Target: aspartate 1-decarboxylase, a bacterial enzyme.

Target sequence: MQRNMLRAKLHRATVTQADLDYEGSCGIDEDLLDAADMREYEKIELYNVNNGERFSTYIIKGKRGSGEISLNGAAARRAHVGDKLIICTYAPMNEEEVANYKPKIVLLGDGNRIKEIKAV

Starting nanobody, the first parent: QVQLQESGGGLVQSGGSLRLSCAASRNVSKFFFLGWYRQAPGNQRELVASIYSDGSTRYVDSVKGRFTISRDIAENTVYLQMNSLNPEDTAVYYCKGIDTEGGGNHSYWGKGTQVTVSS

Modelled complex:
Amino acid sequence: MQRNMLRAKLHRATVTQADLDYEGSCGIDEDLLDAADMREYEKIELYNVNNGERFSTYIIKGKRGSGEISLNGAAARRAHVGDKLIICTYAPMNEEEVANYKPKIVLLGDGNRIKEIKAV
Amino acid sequence: QVQLQESGGGLVQSGGSLRLSCAASRNVSKFFFLGWYRQAPGNQRELVASIYSDGSTRYVDSVKGRFTISRDIAENTVYLQMNSLNPEDTAVYYCKGIDTEGGGNHSYWGKGTQVTVSS
Repeated sequence: MQRNMLRAKLHRATVTQADLDYEGSCGIDEDLLDAADMREYEKIELYNVNNGERFSTYIIKGKRGSGEISLNGAAARRAHVGDKLIICTYAPMNEEEVANYKPKIVLLGDGNRIKEIKAV
Repeated sequence: QVQLQESGGGLVQSGGSLRLSCAASRNVSKFFFLGWYRQAPGNQRELVASIYSDGSTRYVDSVKGRFTISRDIAENTVYLQMNSLNPEDTAVYYCKGIDTEGGGNHSYWGKGTQVTVSS
């Protein structure tokens, strides 16, 4: 049996751009991707703390060191610049993997500065 | 200003081993992320292995089981132990750190060290 487990999270990421005219995706600063162990084209679930919207898209690489969290295309209708998102990835894991795994949880502060990389 | 300096690269035969070192001018425990990247000619720089502030590590699939990242807080050094090397591992290897000094996230890169694996 496989369980779909939280693998990684960017907690309270601030939206920095919203562009309806671009292909639907989420641009994330490459440094944040590295810190959260996330990859370009990985599916993400996004939860908007400000308005309660929940949606999914995929990652594209954002400018390294910029603090970028950009929403493009249809996703841009789900948030405004300045909104806080919880950005999660999930992965299927068997029982052995579940017993031995820890999710990578990155807490963000102002300007999408990394506050803590939480061990679980 | 934070400085990172790689050493330990060189020429090695296929199946051989090398240990890369990355000396930091700042306590390595202050970084939220420390990683080794590599860049072969004509390719983009790619993450190979990383160690996080909580001590956890991550590896790309192509090096899993062959490479080990570690840090020595007393020596302010990050290591990459590379075993069972093959010609596809040939690249310039870079050390990178991420911290949050001065508002926002800041990346610091070393100058790189060449690793060449002969067949």

Residues are numbered sequentially along each chain. Nothing here was measured in a laboratory: the structures are computed, and each effect is called from how a structure prediction model rates the interface.

### Step 1: Ile98Lys with Asn105Trp

Q: Both positions are in the binder's CDR3 loop. Ile98 rests against the target's helix residue Asp31. Asn105 hydrogen-bonds through its side chain to the backbone of target strand residues Asn112 and Ile114, and also packs against Arg113 and Ile114. In the computational model, does this pair of changes tighten or loosen the complex?

A: It loosens the modelled complex by a wide margin, so the parent stays. Neither new side chain gets a reliable position. One likely factor is that Trp cannot replace the hydrogen bonds of Asn's amide, but the two changes are not separated here.

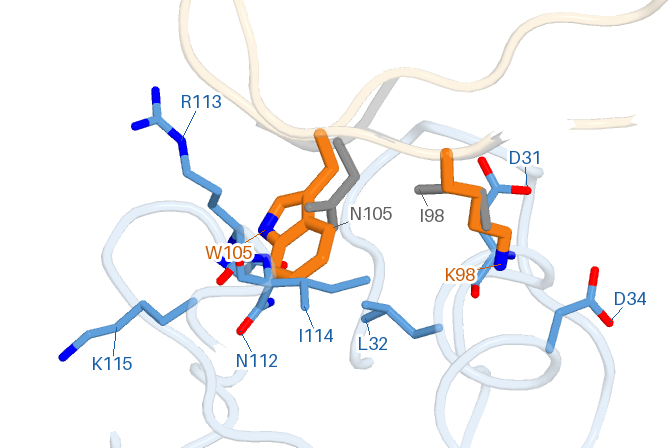
Ile98Lys and Asn105Trp laid onto the parent's pose, near target residues Asp31, Asn112, Arg113 and Ile114, with the old side chains gray, the new ones orange and the target's residues blue. Only one of the repeated predictions is pictured each time, with dashes for its possible hydrogen bonds; a bond that most other predictions lack is treated as absent in the text.

### Step 2: Phe32Leu with Ser107Ala

Q: Phe32, in CDR1, lies against Ile114, Lys115 and Ile117 on a target strand. Ser107, in CDR3, hydrogen-bonds to the target's Asp31. Is the double variant predicted to bind the target weaker than the parent, or stronger?

A: Weaker, most likely, and the parent is kept. The model is unsure where either new side chain sits. Leu offers less surface than an aromatic ring, and Ala cannot make the hydroxyl's hydrogen bond; either loss could contribute.

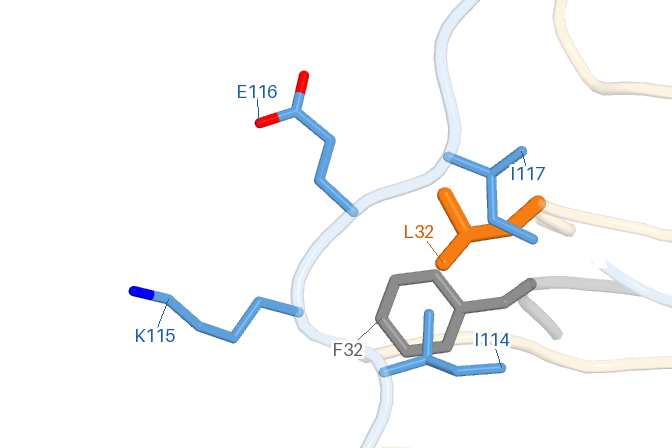
Phe32Leu beside target residues Ile114, Lys115, Glu116 and Ile117.

### Step 3: Tyr52Phe

Q: Tyr52, in CDR2, hydrogen-bonds to the backbone of the target's Asp34 and packs against Ala35, Lys104 and Ile117. The change removes only a hydroxyl. Before it goes on the order sheet: is it predicted to hurt binding to the target?

A: Yes, predicted binding suffers, and the parent remains in place. The position of Phe52 is not dependable, so its contacts cannot be compared one by one. The likely cost is the hydroxyl's hydrogen bond to Asp34.

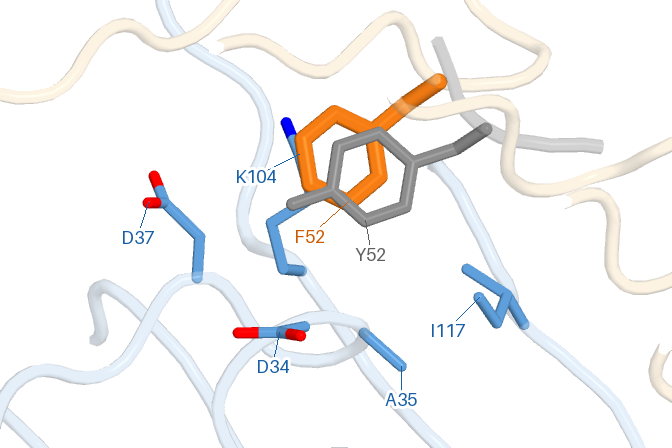
Tyr52Phe beside target residues Asp34, Ala35, Lys104 and Ile117.

### Step 4: Phe33Asn

Q: Phe33, in CDR1, packs against the target's Asp34, at the helix. Asn is smaller and polar. Explain what Phe33Asn does to the predicted binding of the binder.

A: It impairs predicted binding severely, so the parent is unchanged. Asn33 has no well-defined placement. The probable reason is the loss of a broad aromatic surface that a small amide cannot supply.

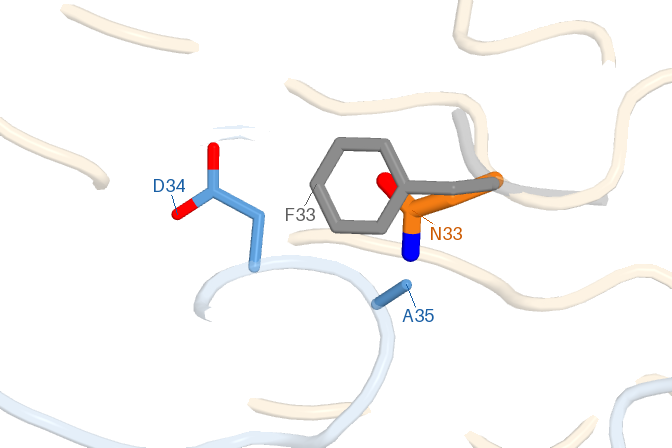
Phe33Asn laid onto the parent's pose, near target residues Asp34 and Ala35.

### Step 5: Asn105Met

Q: Here Asn105 changes alone. In the parent its side chain hydrogen-bonds to the backbone of the target's Asn112 and Ile114 while packing on Arg113 and Ile114. In the computational model, does Met tighten or loosen the complex?

A: It loosens the modelled complex, plainly though not drastically, and the parent carries on. Met105 is not placed with confidence. Met is flexible and greasy but has no amide, so the lost hydrogen bonds are the likeliest cost.

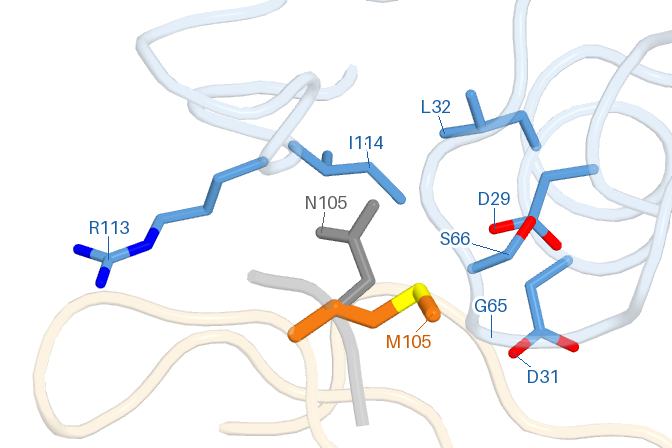
Asn105Met laid onto the parent's pose, near target residues Asp31, Arg113 and Ile114.

### Step 6: Ser56Asp

Q: Ser56, in CDR2, hydrogen-bonds to the target's Lys104, a strand residue. Asp would bring a negative charge to the same spot. Is the Ser56Asp variant predicted to bind the target weaker than the parent, or stronger?

A: Stronger, most likely, and this variant becomes the new parent. Asp56 forms a salt bridge with Lys104 and touches Ala119. Nearby, the binder's Arg58 now hydrogen-bonds to the backbone of the target's Lys102 and packs on Lys104, though it also comes near the like-charged Arg7. The opposite charge facing Lys104 is the probable source of the predicted gain.

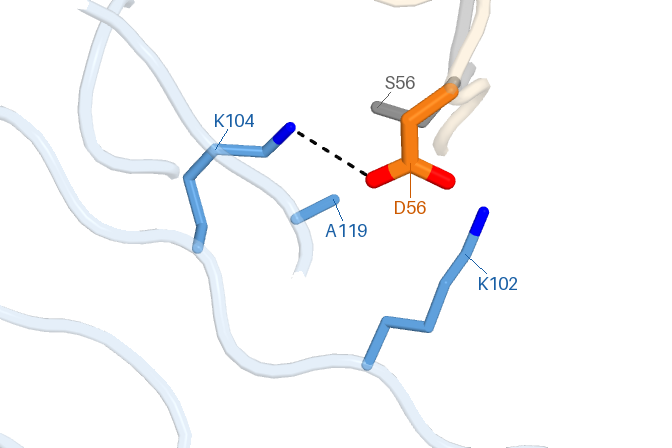
Ser56Asp beside target residues Lys102, Lys104 and Ala119.

### Step 7: Tyr52Phe with Lys96Leu

Q: Tyr52Phe returns, now on the Asp56 parent and joined by a CDR3 change. Tyr52 still hydrogen-bonds to the backbone of Asp34 and packs on Ala35, Lys104 and Ile117. Lys96 has salt bridges with the target's Asp31 and Asp34, but sits near the positive Arg64. Is this pair predicted to hurt binding to the target?

A: No, it is predicted to help, and by a large margin; the double variant is the new parent. Phe52 keeps all three packing contacts without the hydrogen bond, Leu96 packs on Arg64, and Asp56 gains contact with Lys102. Relief from the Lys96–Arg64 repulsion may contribute, but Lys96Leu is never tried alone, so the credit cannot be assigned.

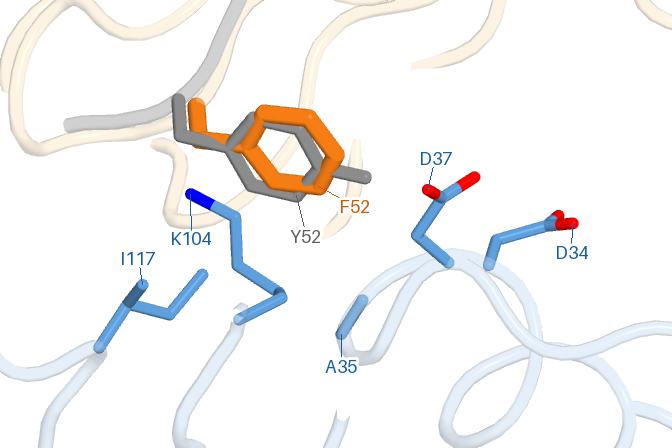
Tyr52Phe beside target residues Asp34, Ala35, Lys104 and Ile117.

### Step 8: Asp99Leu

Q: Asp99, in CDR3, has no steady contact with the target. Explain what replacing it with Leu does to the predicted binding of the binder.

A: It enhances predicted binding, a plain gain, and the variant becomes the parent. Leu99 has no steady target contact either. Next to it, the binder's Thr100 now hydrogen-bonds to the backbone of Ile114 but loses its packing on that residue. These contacts do not clearly explain the improvement.

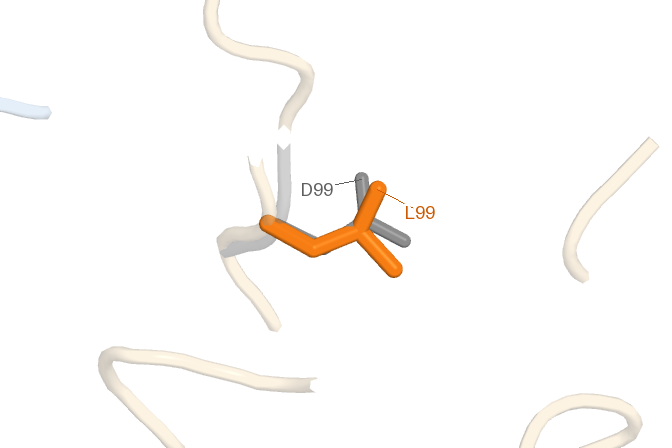
Asp99Leu, with no target residue close enough to be drawn.

### Step 9: Phe33Arg with Asp56Glu

Q: Phe33 now packs on both Asp34 and Ala35 of the target, and Asp56 holds its salt bridge with Lys104. Arg would bring a positive charge near Asp34; Glu would keep Asp's charge on a longer side chain. In the computational model, do these changes tighten or loosen the complex?

A: They loosen the modelled complex badly, and the parent holds. Both replacements lack a settled position. As with Asn33, the aromatic surface of Phe33 is gone, which may matter more than any attraction to Asp34. How much Glu56 adds to the damage is unknown.

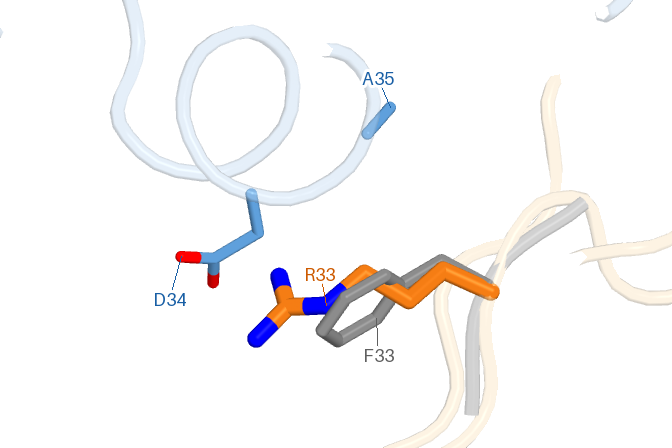
Phe33Arg laid onto the parent's pose, near target residues Asp34 and Ala35.

### Step 10: Ser53Thr with Gly103Leu

Q: Both residues sit at the edge of the contact. Ser53, in CDR2, just grazes the target's Ile117; Gly103, in CDR3, grazes Asp110 and Arg113. Is this double variant predicted to bind the target weaker than the parent, or stronger?

A: Far weaker, according to the prediction, so the parent stays. Thr53 still grazes Ile117, while Leu103 reaches only Asp110. Elsewhere, Phe52 loses its packing on Ile117. Added bulk may disturb the fit, but such small contact shifts hardly account for so large a drop.

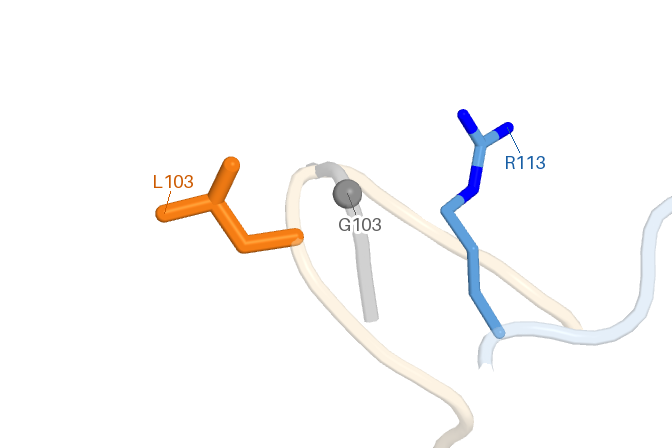
Gly103Leu beside target residue Arg113.

### Step 11: Asp54Tyr with Leu96Phe

Q: Asp54, in CDR2, makes a salt bridge with the target's Lys104 and packs on Ala119. Leu96, in CDR3, packs on Arg64. Both would become aromatic. Is the pair predicted to hurt binding to the target?

A: Yes, predicted binding suffers heavily, and the parent is retained. Neither ring is placed reliably. Tyr54 carries no negative charge to pair with Lys104, a likely part of the loss; the share due to Phe96 cannot be told.

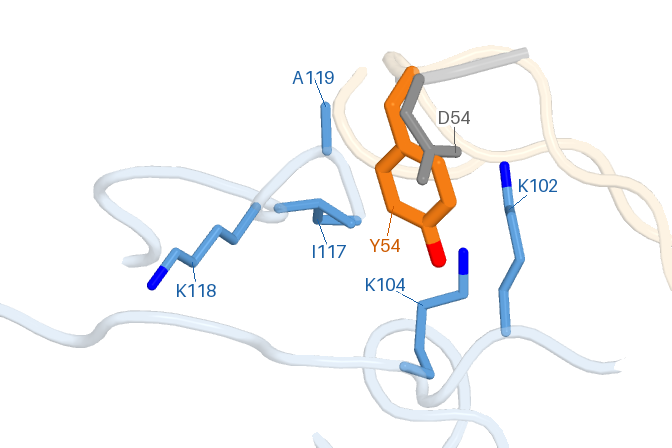
Asp54Tyr laid onto the parent's pose, near target residues Lys104 and Ala119.

### Step 12: Asn105Tyr

Q: Asn105 still hydrogen-bonds to the backbone of the target's Asn112 and Ile114 and packs on Arg113 and Ile114. Tyr is aromatic, but keeps a polar hydroxyl. Explain what this change does to the predicted binding of the binder.

A: It impairs predicted binding greatly, and the parent is not replaced. Tyr105 has no trustworthy position. Its hydroxyl is probably a poor substitute for a compact amide, given how much larger the side chain is.

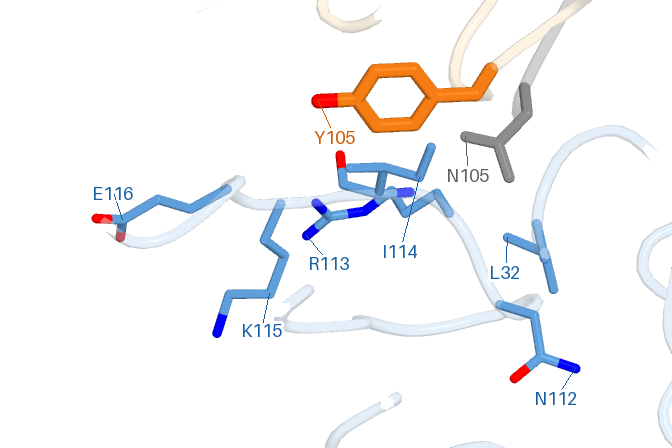
Asn105Tyr laid onto the parent's pose, near target residues Asn112, Arg113 and Ile114.

### Step 13: Gly104Ser

Q: Gly104, in CDR3, comes only marginally near the target's Arg113. Ser adds a small hydroxyl-bearing side chain. In the computational model, does Gly104Ser tighten or loosen the complex?

A: Neither; the modelled complex rates about the same, and the parent is kept. Ser104 has the same marginal contact with Arg113, while the binder's Ser107 loses its packing on Arg64. A small side chain at the rim probably changes little.

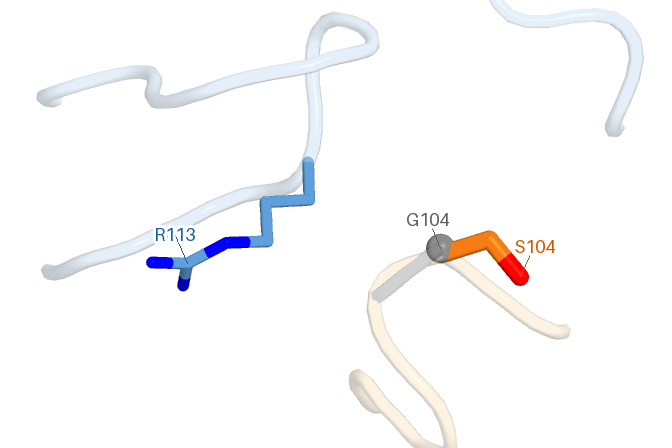
Gly104Ser beside target residue Arg113.

### Step 14: Arg58Lys with Asn105Pro

Q: Arg58, in CDR2, has a salt bridge with the target's Asp37, hydrogen-bonds to the backbone of Lys102 and packs on Lys104, despite like charges at Arg7 and Lys104. Asn105 keeps its hydrogen bonds to the backbone of Asn112 and Ile114. Is the double variant predicted to bind the target weaker than the parent, or stronger?

A: Weaker, most likely, so the parent continues. Lys58 is left with only a glancing contact to Asp37. Pro105 makes a backbone hydrogen bond to Arg113, as does Gly104, and Phe32 picks up the target's Ala35 and Val106 but loses Lys115. Asp54 loses its salt bridge with Lys104, and Phe52 its packing on Ile117. The lost polar contacts probably outweigh the new ones, with neither change singled out.

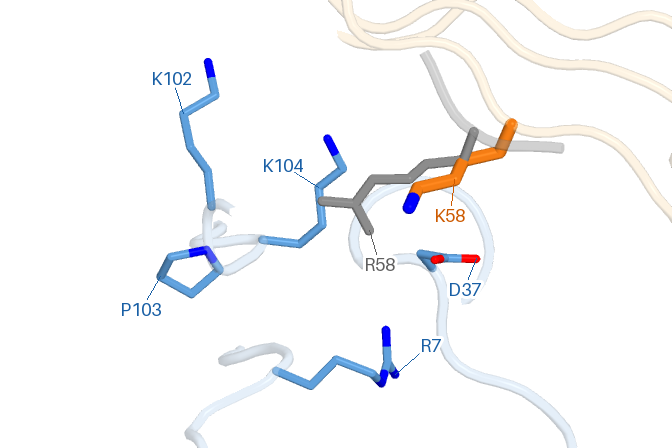
Arg58Lys beside target residues Arg7, Asp37, Lys102 and Lys104.

### Step 15: Phe52Asn

Q: Phe52 packs on the target's Ala35, Lys104 and Ile117. Asn would put a small polar group there. Is it predicted to hurt binding to the target?

A: Yes, predicted binding drops sharply, and the parent stands. Asn52 is not confidently placed. The likely cause is the loss of the ring's nonpolar surface against Ala35 and Ile117.

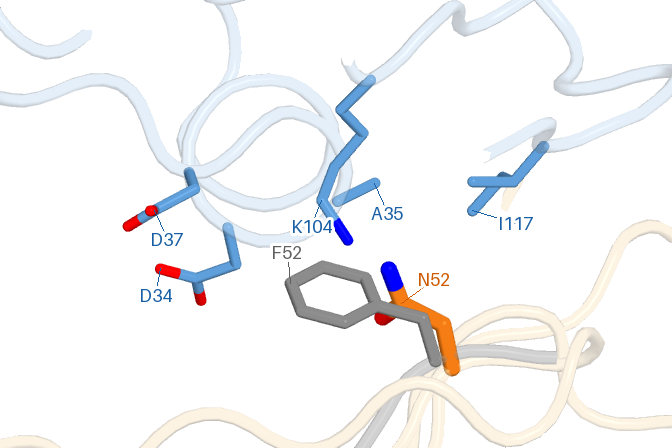
Phe52Asn beside target residues Ala35, Lys104 and Ile117.

### Step 16: Asp54Phe with Asn105Met

Q: Asp54 pairs with the target's Lys104 and touches Ala119; Asn105 hydrogen-bonds to the backbone of Asn112 and Ile114. Both would become nonpolar. Explain what the pair does to the predicted binding of the binder.

A: It impairs predicted binding strongly, leaving the parent as it was. Neither side chain has a firm position. Losing a charge and an amide together plausibly costs polar contacts at two sites, though their shares are unknown.

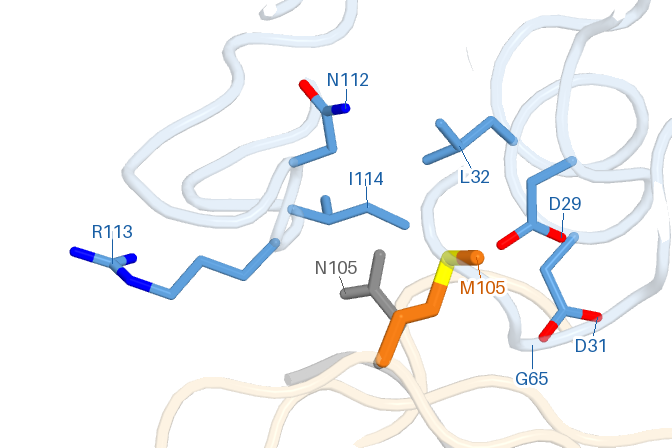
Asn105Met laid onto the parent's pose, near target residues Asn112, Arg113 and Ile114.

### Step 17: Asp54Leu

Q: Now Asp54 changes alone, giving up its salt bridge with the target's Lys104 for a nonpolar side chain that might still touch Ala119. In the computational model, does Asp54Leu tighten or loosen the complex?

A: It loosens the modelled complex substantially, and the parent is unchanged. Leu54 is not reliably positioned. With no second change to share the blame, the missing negative charge is the likely reason.

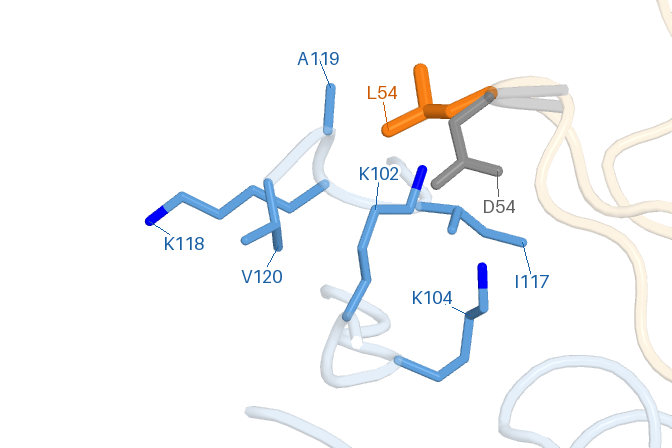
Asp54Leu laid onto the parent's pose, near target residues Lys104 and Ala119.

### Step 18: Asp56Asn

Q: Asp56 holds a salt bridge with the target's Lys104. Asn is nearly the same size but uncharged. Is the Asp56Asn variant predicted to bind the target weaker than the parent, or stronger?

A: Much weaker, the model predicts, so the parent stays. Asn56 has no clear placement. Because size barely changes, the lost charge is the natural suspect.

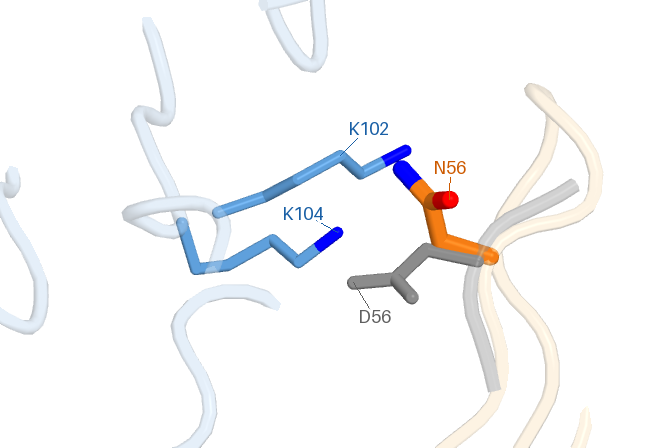
Asp56Asn laid onto the parent's pose, near target residues Lys102 and Lys104.

### The design that comes out ahead

The overall best is the parent set at step 8, carrying Ser56Asp, Tyr52Phe, Lys96Leu and Asp99Leu. It is predicted to be far better than the starting design; whether it really binds is unknown.

Final sequence: QVQLQESGGGLVQSGGSLRLSCAASRNVSKFFFLGWYRQAPGNQRELVASIFSDGDTRYVDSVKGRFTISRDIAENTVYLQMNSLNPEDTAVYYCLGILTEGGGNHSYWGKGTQVTVSS

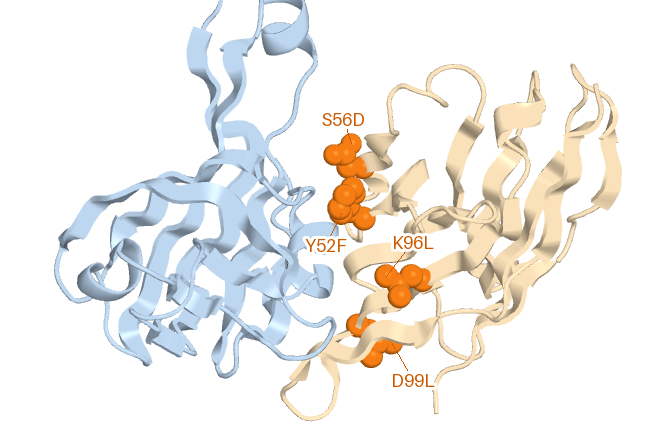
The whole final complex, with the target pale blue, the binder pale orange and the side chains that differ from the start as orange spheres.

### What this target wants from a binder

The predictions favor negative charge facing the target's Lys104. Asp suits binder positions 54 and 56: uncharged replacements tried alone, Leu54 and Asn56, both carry a large predicted cost. Glu56 was tried only alongside Phe33Arg, so its own effect is open.

They also favor aromatic surface at binder positions 33 and 52, against the target's Asp34, Ala35, Lys104 and Ile117. Asn does badly at both in the model. Phe52 is less simple: alone it looked worse than Tyr in the starting design, yet it belongs to the best one. Phe32 probably plays a similar role against Ile114 and Ile117, but was tested only together with Ser107Ala.

Position 105 favors Asn, whose side chain reaches the backbone of Asn112 and Ile114. Met and Tyr each lost ground alone, and Trp and Pro did so in pairs. Arg58, beside Asp37, looks worth keeping, though Lys58 was never isolated.

Leu at positions 96 and 99 accompanies predicted gains, for reasons the contacts leave partly open. At the CDR3 rim, Ser104 is tolerated, while Leu103 came with a large loss in a paired change. Above all, the predictions advise against removing the charges that face Lys104, trading Asn105 for something bulkier or greasier, or putting small polar groups where aromatic rings pack.